The starting design is an antibody Fv modelled against bS20, a protein of the bacterial small ribosomal subunit. Every structure and effect described here is a computational prediction, with nothing measured.

Target: MAHHKSAIKRIRTSEAARLRNRNNRSRMKTALKKWRDLIEEGKLEEAKLAFPKLMSHIMSLPAKGTLKKQTASRKISRLAVELQKAFASAQSQPTA

Starting design: VH: EVQLVESGGGLVQPKGSLKLSCAASGFDFSDRRMNWVRQAPGKGLEWVARIGNKPQNYVTYYADSVKDRFTISRDDSQSMLYLQMNNLKTEDTAMYYCVRGSFSYWGQGTSVTVSS VL: DIQMTQSPASLSASVGETVTITCRASGNIGDRLAWFQQKQGKSPQLLVYNADFLEDGVPSRFSGSGSGTQYSLKINSLQPEDFGSYYCQHSDLITATFGGGTKLEIK

A model of the two together, with the target as the first chain:
Amino acid sequence: MAHHKSAIKRIRTSEAARLRNRNNRSRMKTALKKWRDLIEEGKLEEAKLAFPKLMSHIMSLPAKGTLKKQTASRKISRLAVELQKAFASAQSQPTA
Amino acid sequence: EVQLVESGGGLVQPKGSLKLSCAASGFDFSDRRMNWVRQAPGKGLEWVARIGNKPQNYVTYYADSVKDRFTISRDDSQSMLYLQMNNLKTEDTAMYYCVRGSFSYWGQGTSVTVSS
Amino acid sequence: DIQMTQSPASLSASVGETVTITCRASGNIGDRLAWFQQKQGKSPQLLVYNADFLEDGVPSRFSGSGSGTQYSLKINSLQPEDFGSYYCQHSDLITATFGGGTKLEIK
Repeated sequence: MAHHKSAIKRIRTSEAARLRNRNNRSRMKTALKKWRDLIEEGKLEEAKLAFPKLMSHIMSLPAKGTLKKQTASRKISRLAVELQKAFASAQSQPTA
Repeated sequence: EVQLVESGGGLVQPKGSLKLSCAASGFDFSDRRMNWVRQAPGKGLEWVARIGNKPQNYVTYYADSVKDRFTISRDDSQSMLYLQMNNLKTEDTAMYYCVRGSFSYWGQGTSVTVSS
Repeated sequence: DIQMTQSPASLSASVGETVTITCRASGNIGDRLAWFQQKQGKSPQLLVYNADFLEDGVPSRFSGSGSGTQYSLKINSLQPEDFGSYYCQHSDLITATFGGGTKLEIK
């Protein structure tokens, strides 16, 4: 009886973690897509202002078990380079 | 649902002109950059032109192959994108796609044939 | 201007195989690279953006990778519906450039 109840608890705990990680990954994808849209729409100042919140979101995922720390850091680094290059391109853009 | 519907394609002689239209619906058109992309028969994709939104002062960019011959424009009050094509050449023969700024949404295309 | 060199131009593979398509940029594009699928007679559809982010609704057997000037699209466990053409694309705030395409034929 006690061993059976422990097995049931482990199954329920593992299932809850799976659902939580799926939801966290979905929220990250939504946030990344919204941020990407700002870059693509030329709203670079809005993208710059939104970036710290996006970084905080991505960096919160390793503690939740959704991503490895190295994976989160690599994603942030690539996005930071993306933002930097977007601003560099805009500085060479003629207005008239 | 996001929809982009192109029209205005057809058969035209070299050095002629044609104006393409794209009717947009299902999103805030004024908030998006817009593109034209073309595909010659049996060939790959070629980006043609881009127009910014109002905050970007409707800035335009063109591929070198169409610069000074094509003009991209938009009417935000009617949610319409346009491509005015002048001095057409046989190499302009293609399917022309209306594409939203993130390239996530594409129209079905309108066919342009430039032939004697 | 950035040029995109895509290889191979055509590829034949069997269902269940893993295939890789590559794209080389003439300069560093900072992971601003996308992959598109185009089935015959249809408009292109976005598969991957920012080098390795999968678009919503795209099967997980698709994955993108790479950095700098070298990028790849990998299709694990190829399915019959994966037949068609594939294009890489670089896009910045000024222009966009497509690779030459890869026609994927299923044996």

Numbering runs sequentially along each chain. Binder residues carry a VH or VL label, and the rest belong to the target.

VH sits at an acidic helix end, where VH R32 pairs with D37 and VH R33 with E40. VL lies across the target's helices: VL D31 and VL D52 meet basic R78, VL R32 pairs with E82, and VL Y49 and VL F53 rest against R36, L32 and K75. Each variant is compared with the reference, the best design so far.

Q: Will the target be bound less tightly after VH R32E?

A: Yes, less tightly, the prediction says. This CDR-H1 arginine forms a salt bridge with D37 and leans on E41. Glutamate would bring negative charge to two acidic residues, a likely source of repulsion, though the variant's pose is uncertain.

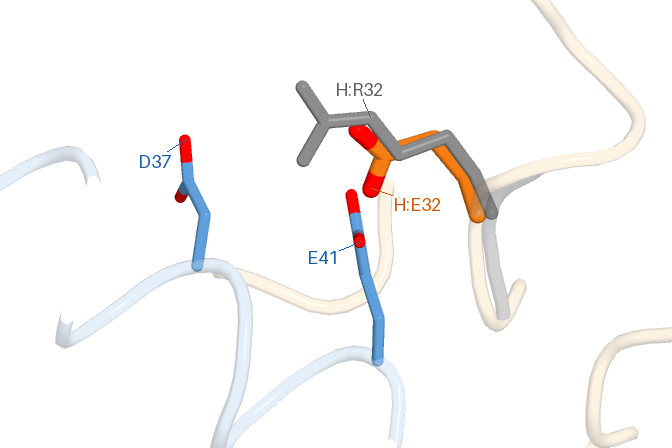
VH R32E overlaid on the earlier pose near D37 and E41, with the old side chain gray, the new one orange and target residues blue. Dashes in these pictures mark polar contacts in a single prediction; the text goes by what most predictions agree on, which may be fewer bonds.

Q: Do VL D56Y and VL L93K together make a better or a worse binder?

A: A worse one, as modelled. VL D56 in CDR-L2 only grazes K33, while VL L93 in CDR-L3 rests on A86. Without a dependable pose for the variant, neither substitution can be singled out.

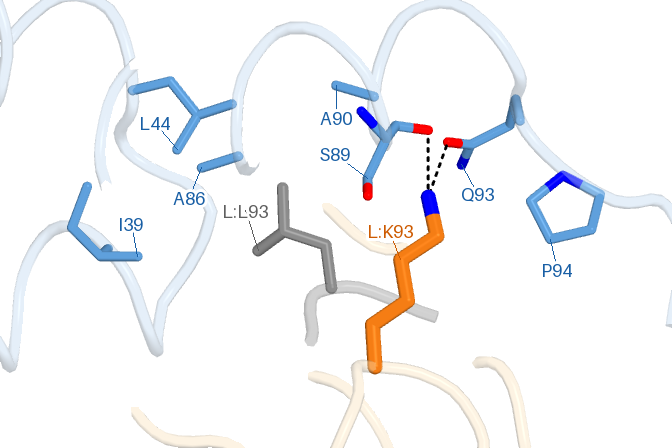
VL L93K with A86, S89 and nearby target residues.

Q: Should I prioritize VL D52V?

A: No particular reason; predicted binding is about the same. Valine cannot form the salt bridges this CDR-L2 aspartate makes with R74 and R78. They may be dispensable, but the new pose is too uncertain to tell.

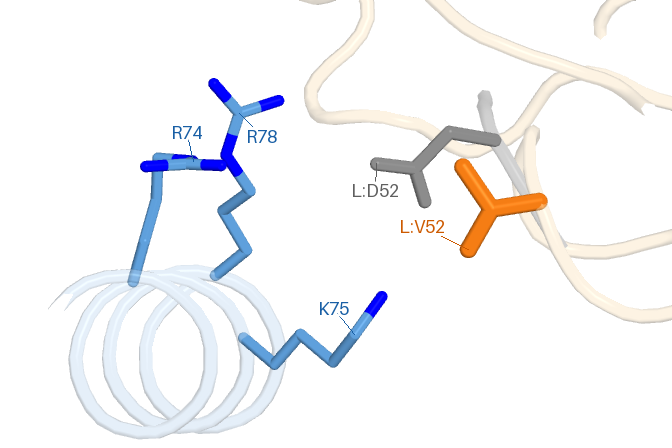
VL D52V beside R74, K75 and R78.

Q: What's the call on VL D92N: keep, cut or indifferent?

A: Indifferent; computed binding is flat. This CDR-L3 aspartate has no consistent contact with the target, so removing its charge plausibly matters little. The asparagine cannot be placed reliably, and the starting design remains the reference.

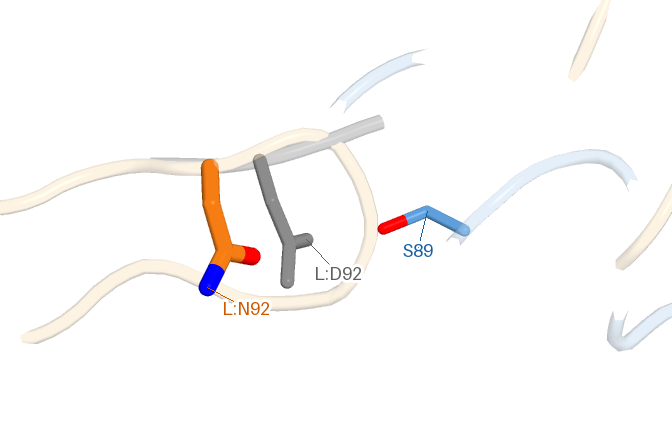
VL D92N near S89.

Q: If we make VH N57S and VL L93H, do we lose affinity?

A: No, we are predicted to gain it. VH position 57, in CDR-H2, makes no lasting contact before or after. The VL histidine rests on A86 as leucine did, and the backbone of VL D52 gains a hydrogen bond to K75. These contacts don't reveal which substitution helps. Both enter the reference.

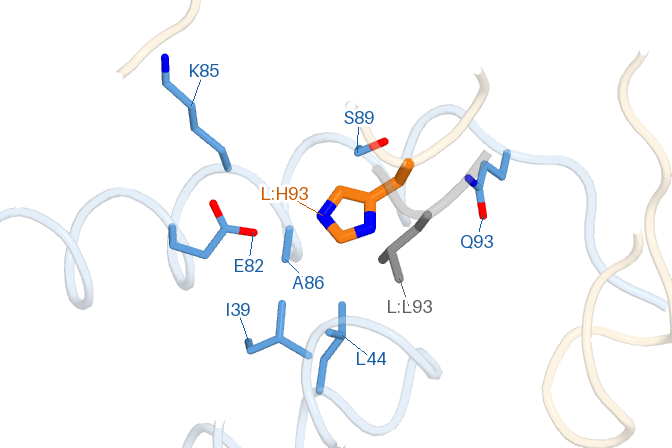
VL L93H with E82, K85, A86 and surrounding target residues.

Q: Will VL A51V loosen the hold on the target?

A: No, the modelled hold tightens. Alanine at this CDR-L2 position scarcely reaches R78, whereas valine packs against it. Arginine has a long nonpolar stem, which the extra methyl groups may cover. The valine is carried forward.

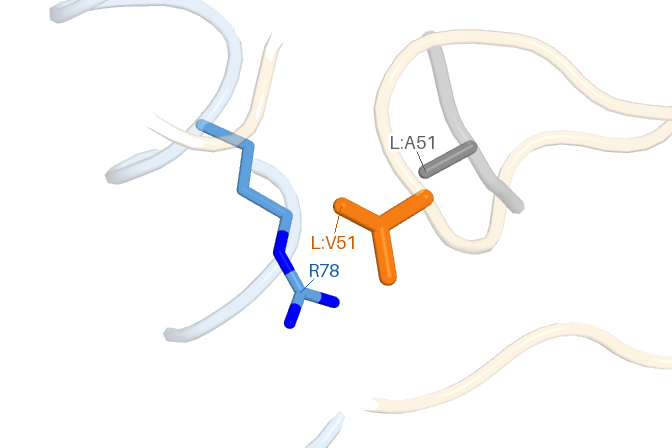
VL A51V against R78.

Q: Is the binder better or worse with VH S102R and VL V51A?

A: Worse, by prediction. VH S102 in CDR-H3 nestles against E40 and hydrogen-bonds to it through its backbone. Arginine makes a salt bridge there but also presses against positively charged R36. Meanwhile, VL alanine gives up the packing on R78, and the bridge from VL R32 to E82 disappears. Undoing the helpful valine probably contributes, so the arginine's own effect is unclear.

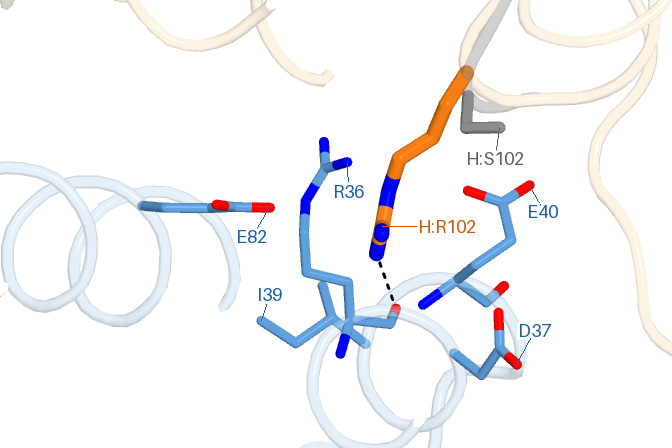
VH S102R among R36, D37, I39, E40 and E82.

Q: Does VH P55I deserve priority?

A: Yes; expected binding rises. Proline in CDR-H2 just brushes E41, while isoleucine settles on G42 and K43, in the loop beyond the helix. VH Q56 also gains contact with G42, and VL R32 with E82. The added packing seems to outweigh a lost salt bridge between VL D52 and R74. This becomes the reference.

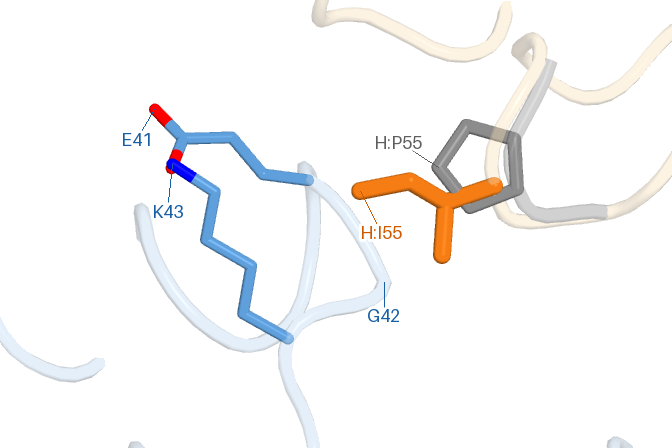
VH P55I beside E41, G42 and K43.

Q: Keep, cut or indifferent on VL H93G?

A: Indifferent; predicted binding hardly moves. Histidine lies against K85 and A86, whereas glycine only skims S89. VL R32 picks up contact with V81, which may compensate, or the ring may simply contribute little. The reference keeps histidine.

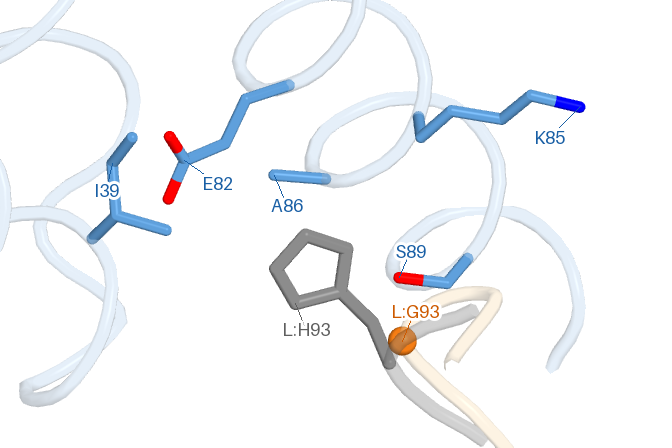
VL H93G with K85, A86, S89 and their neighbors.

Q: Does VL F53M cost affinity?

A: Yes, computed affinity falls sharply. This CDR-L2 phenylalanine spans L32, K75 and L79. Methionine keeps the first two but misses L79, and contacts elsewhere with E40, E82 and K75 are lost. A flexible chain apparently cannot fill this largely nonpolar patch as a broad, rigid ring does.

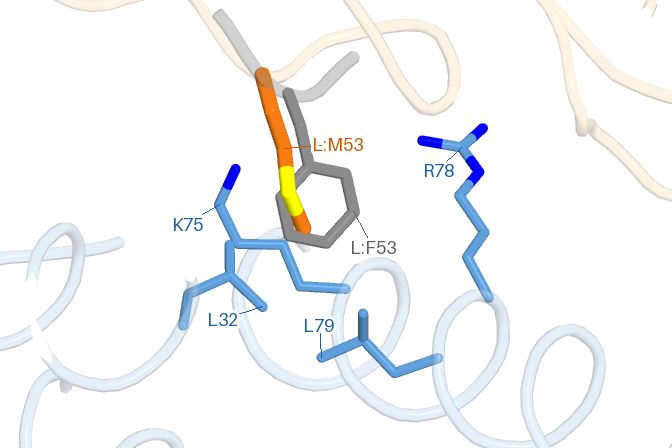
VL F53M against L32, K75, R78 and L79.

Q: Will the target be held less tightly with VL Y49E?

A: Yes, far less tightly in the model. This framework tyrosine covers L32 and R36. Glutamate might seem a natural partner for R36, yet it makes no stable target contact. New hydrogen bonds elsewhere, including one from VL N50 to R36, evidently fail to replace the ring's packing.

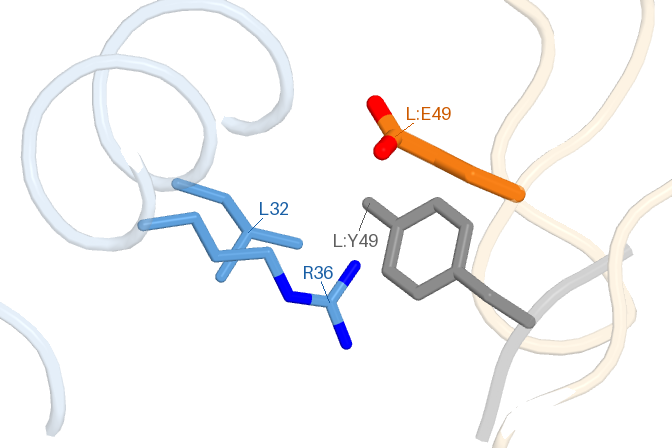
VL Y49E near L32 and R36.

Q: And does VL Y49I give a better or a worse binder?

A: A much worse one, as predicted. Isoleucine keeps contact with R36 but loses L32, and VH packing on E40 and Q93 also goes. Together with the glutamate result, this suggests the position needs tyrosine's reach and flat face, beyond mere hydrophobicity.

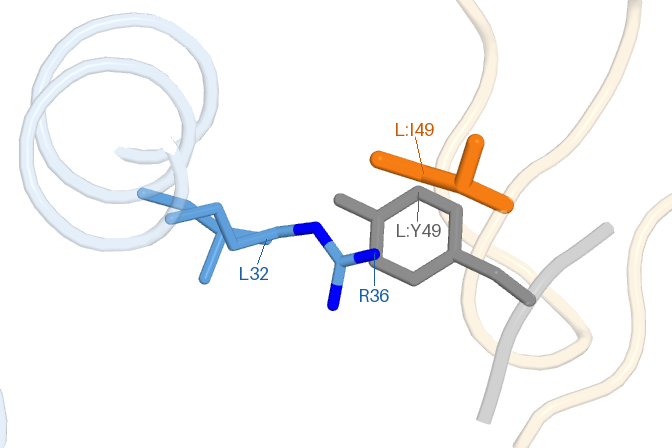
VL Y49I near L32 and R36.

Q: Should I prioritize the pair VL I29E and VL R32K?

A: No; modelled binding falls. Both sit in CDR-L1. VL position 29 only grazes K85 with either side chain. Lysine keeps arginine's salt bridge to E82 and adds one to E40, but loses the packing on K85, as does VL H93. Lost packing may outweigh the extra charge pair, though the two substitutions can't be separated.

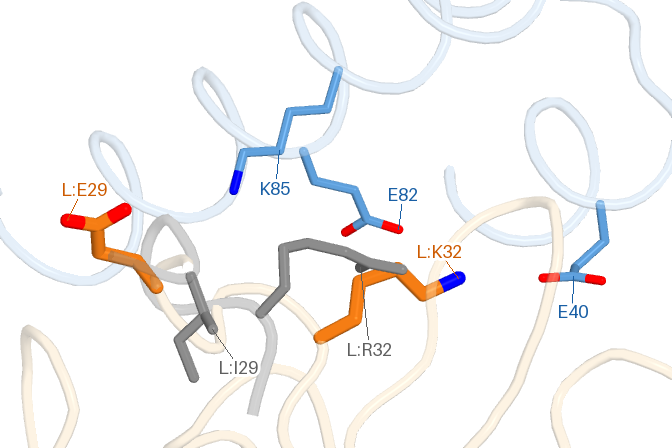
VL I29E and VL R32K with E40, E82 and K85.

Q: What's your call on VL F53G?

A: Cut; predicted binding worsens greatly. Removing the ring abandons L32, K75 and L79, leaving a faint touch on K29. The binder shifts, with VH gaining polar contacts to E41 and K43 but losing its bridge to D37. The ring appears to anchor the pose.

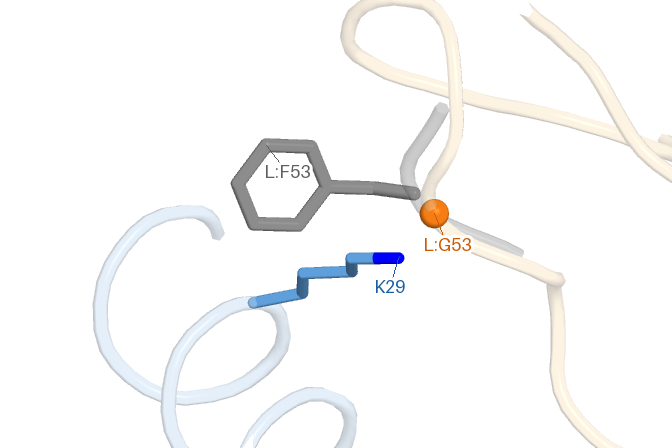
VL F53G near K29, with the old binder overlaid on the new pose.

Q: Do we lose affinity with VL R32Q?

A: No, the prediction is a gain. Arginine lies against E82 and K85 and forms a salt bridge with E82. Glutamine gives up that bridge but keeps the packing, adds V81 and hydrogen-bonds to the backbone of R78. VL H93 also gains a hydrogen bond to the backbone of E82. A neutral amide may sit more comfortably between basic R78 and K85. This substitution is kept.

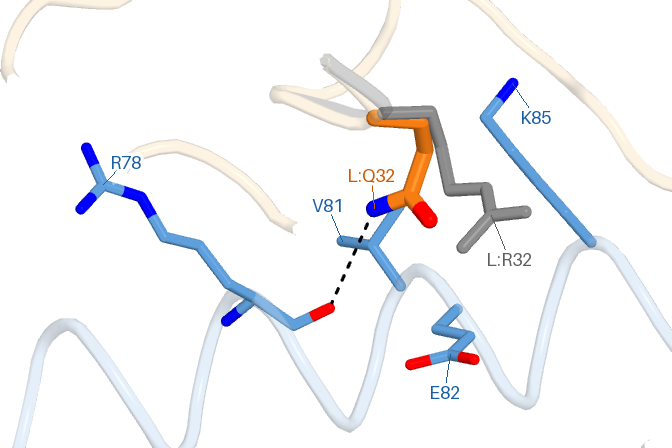
VL R32Q with R78, V81, E82 and K85.

That variant is the best overall, with a confidently modelled interface and far better predicted binding than the start. It carries VH P55I and N57S, plus VL R32Q, A51V and L93H.

Final design: VH: EVQLVESGGGLVQPKGSLKLSCAASGFDFSDRRMNWVRQAPGKGLEWVARIGNKIQSYVTYYADSVKDRFTISRDDSQSMLYLQMNNLKTEDTAMYYCVRGSFSYWGQGTSVTVSS VL: DIQMTQSPASLSASVGETVTITCRASGNIGDQLAWFQQKQGKSPQLLVYNVDFLEDGVPSRFSGSGSGTQYSLKINSLQPEDFGSYYCQHSDHITATFGGGTKLEIK

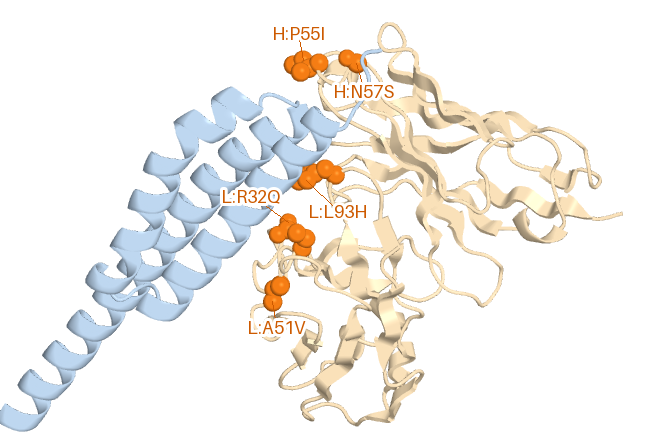
The final complex, with the target pale blue, the binder pale orange and side chains that differ from the start as orange spheres.

For bS20, the predictions favor aromatic rings at VL 49 and VL 53, covering L32, R36, K75 and L79. They reward branched nonpolar side chains at VL 51, against R78, and at VH 55, against G42 and K43. Neutral, hydrogen-bonding glutamine suits VL 32, while arginine suits VH 32, facing acidic D37. VL 92 and VL 93 look more tolerant, as may VL 52. The modelled results argue against replacing either ring with a smaller or more flexible side chain, putting negative charge at VH 32, or assuming that an extra salt bridge makes up for lost packing.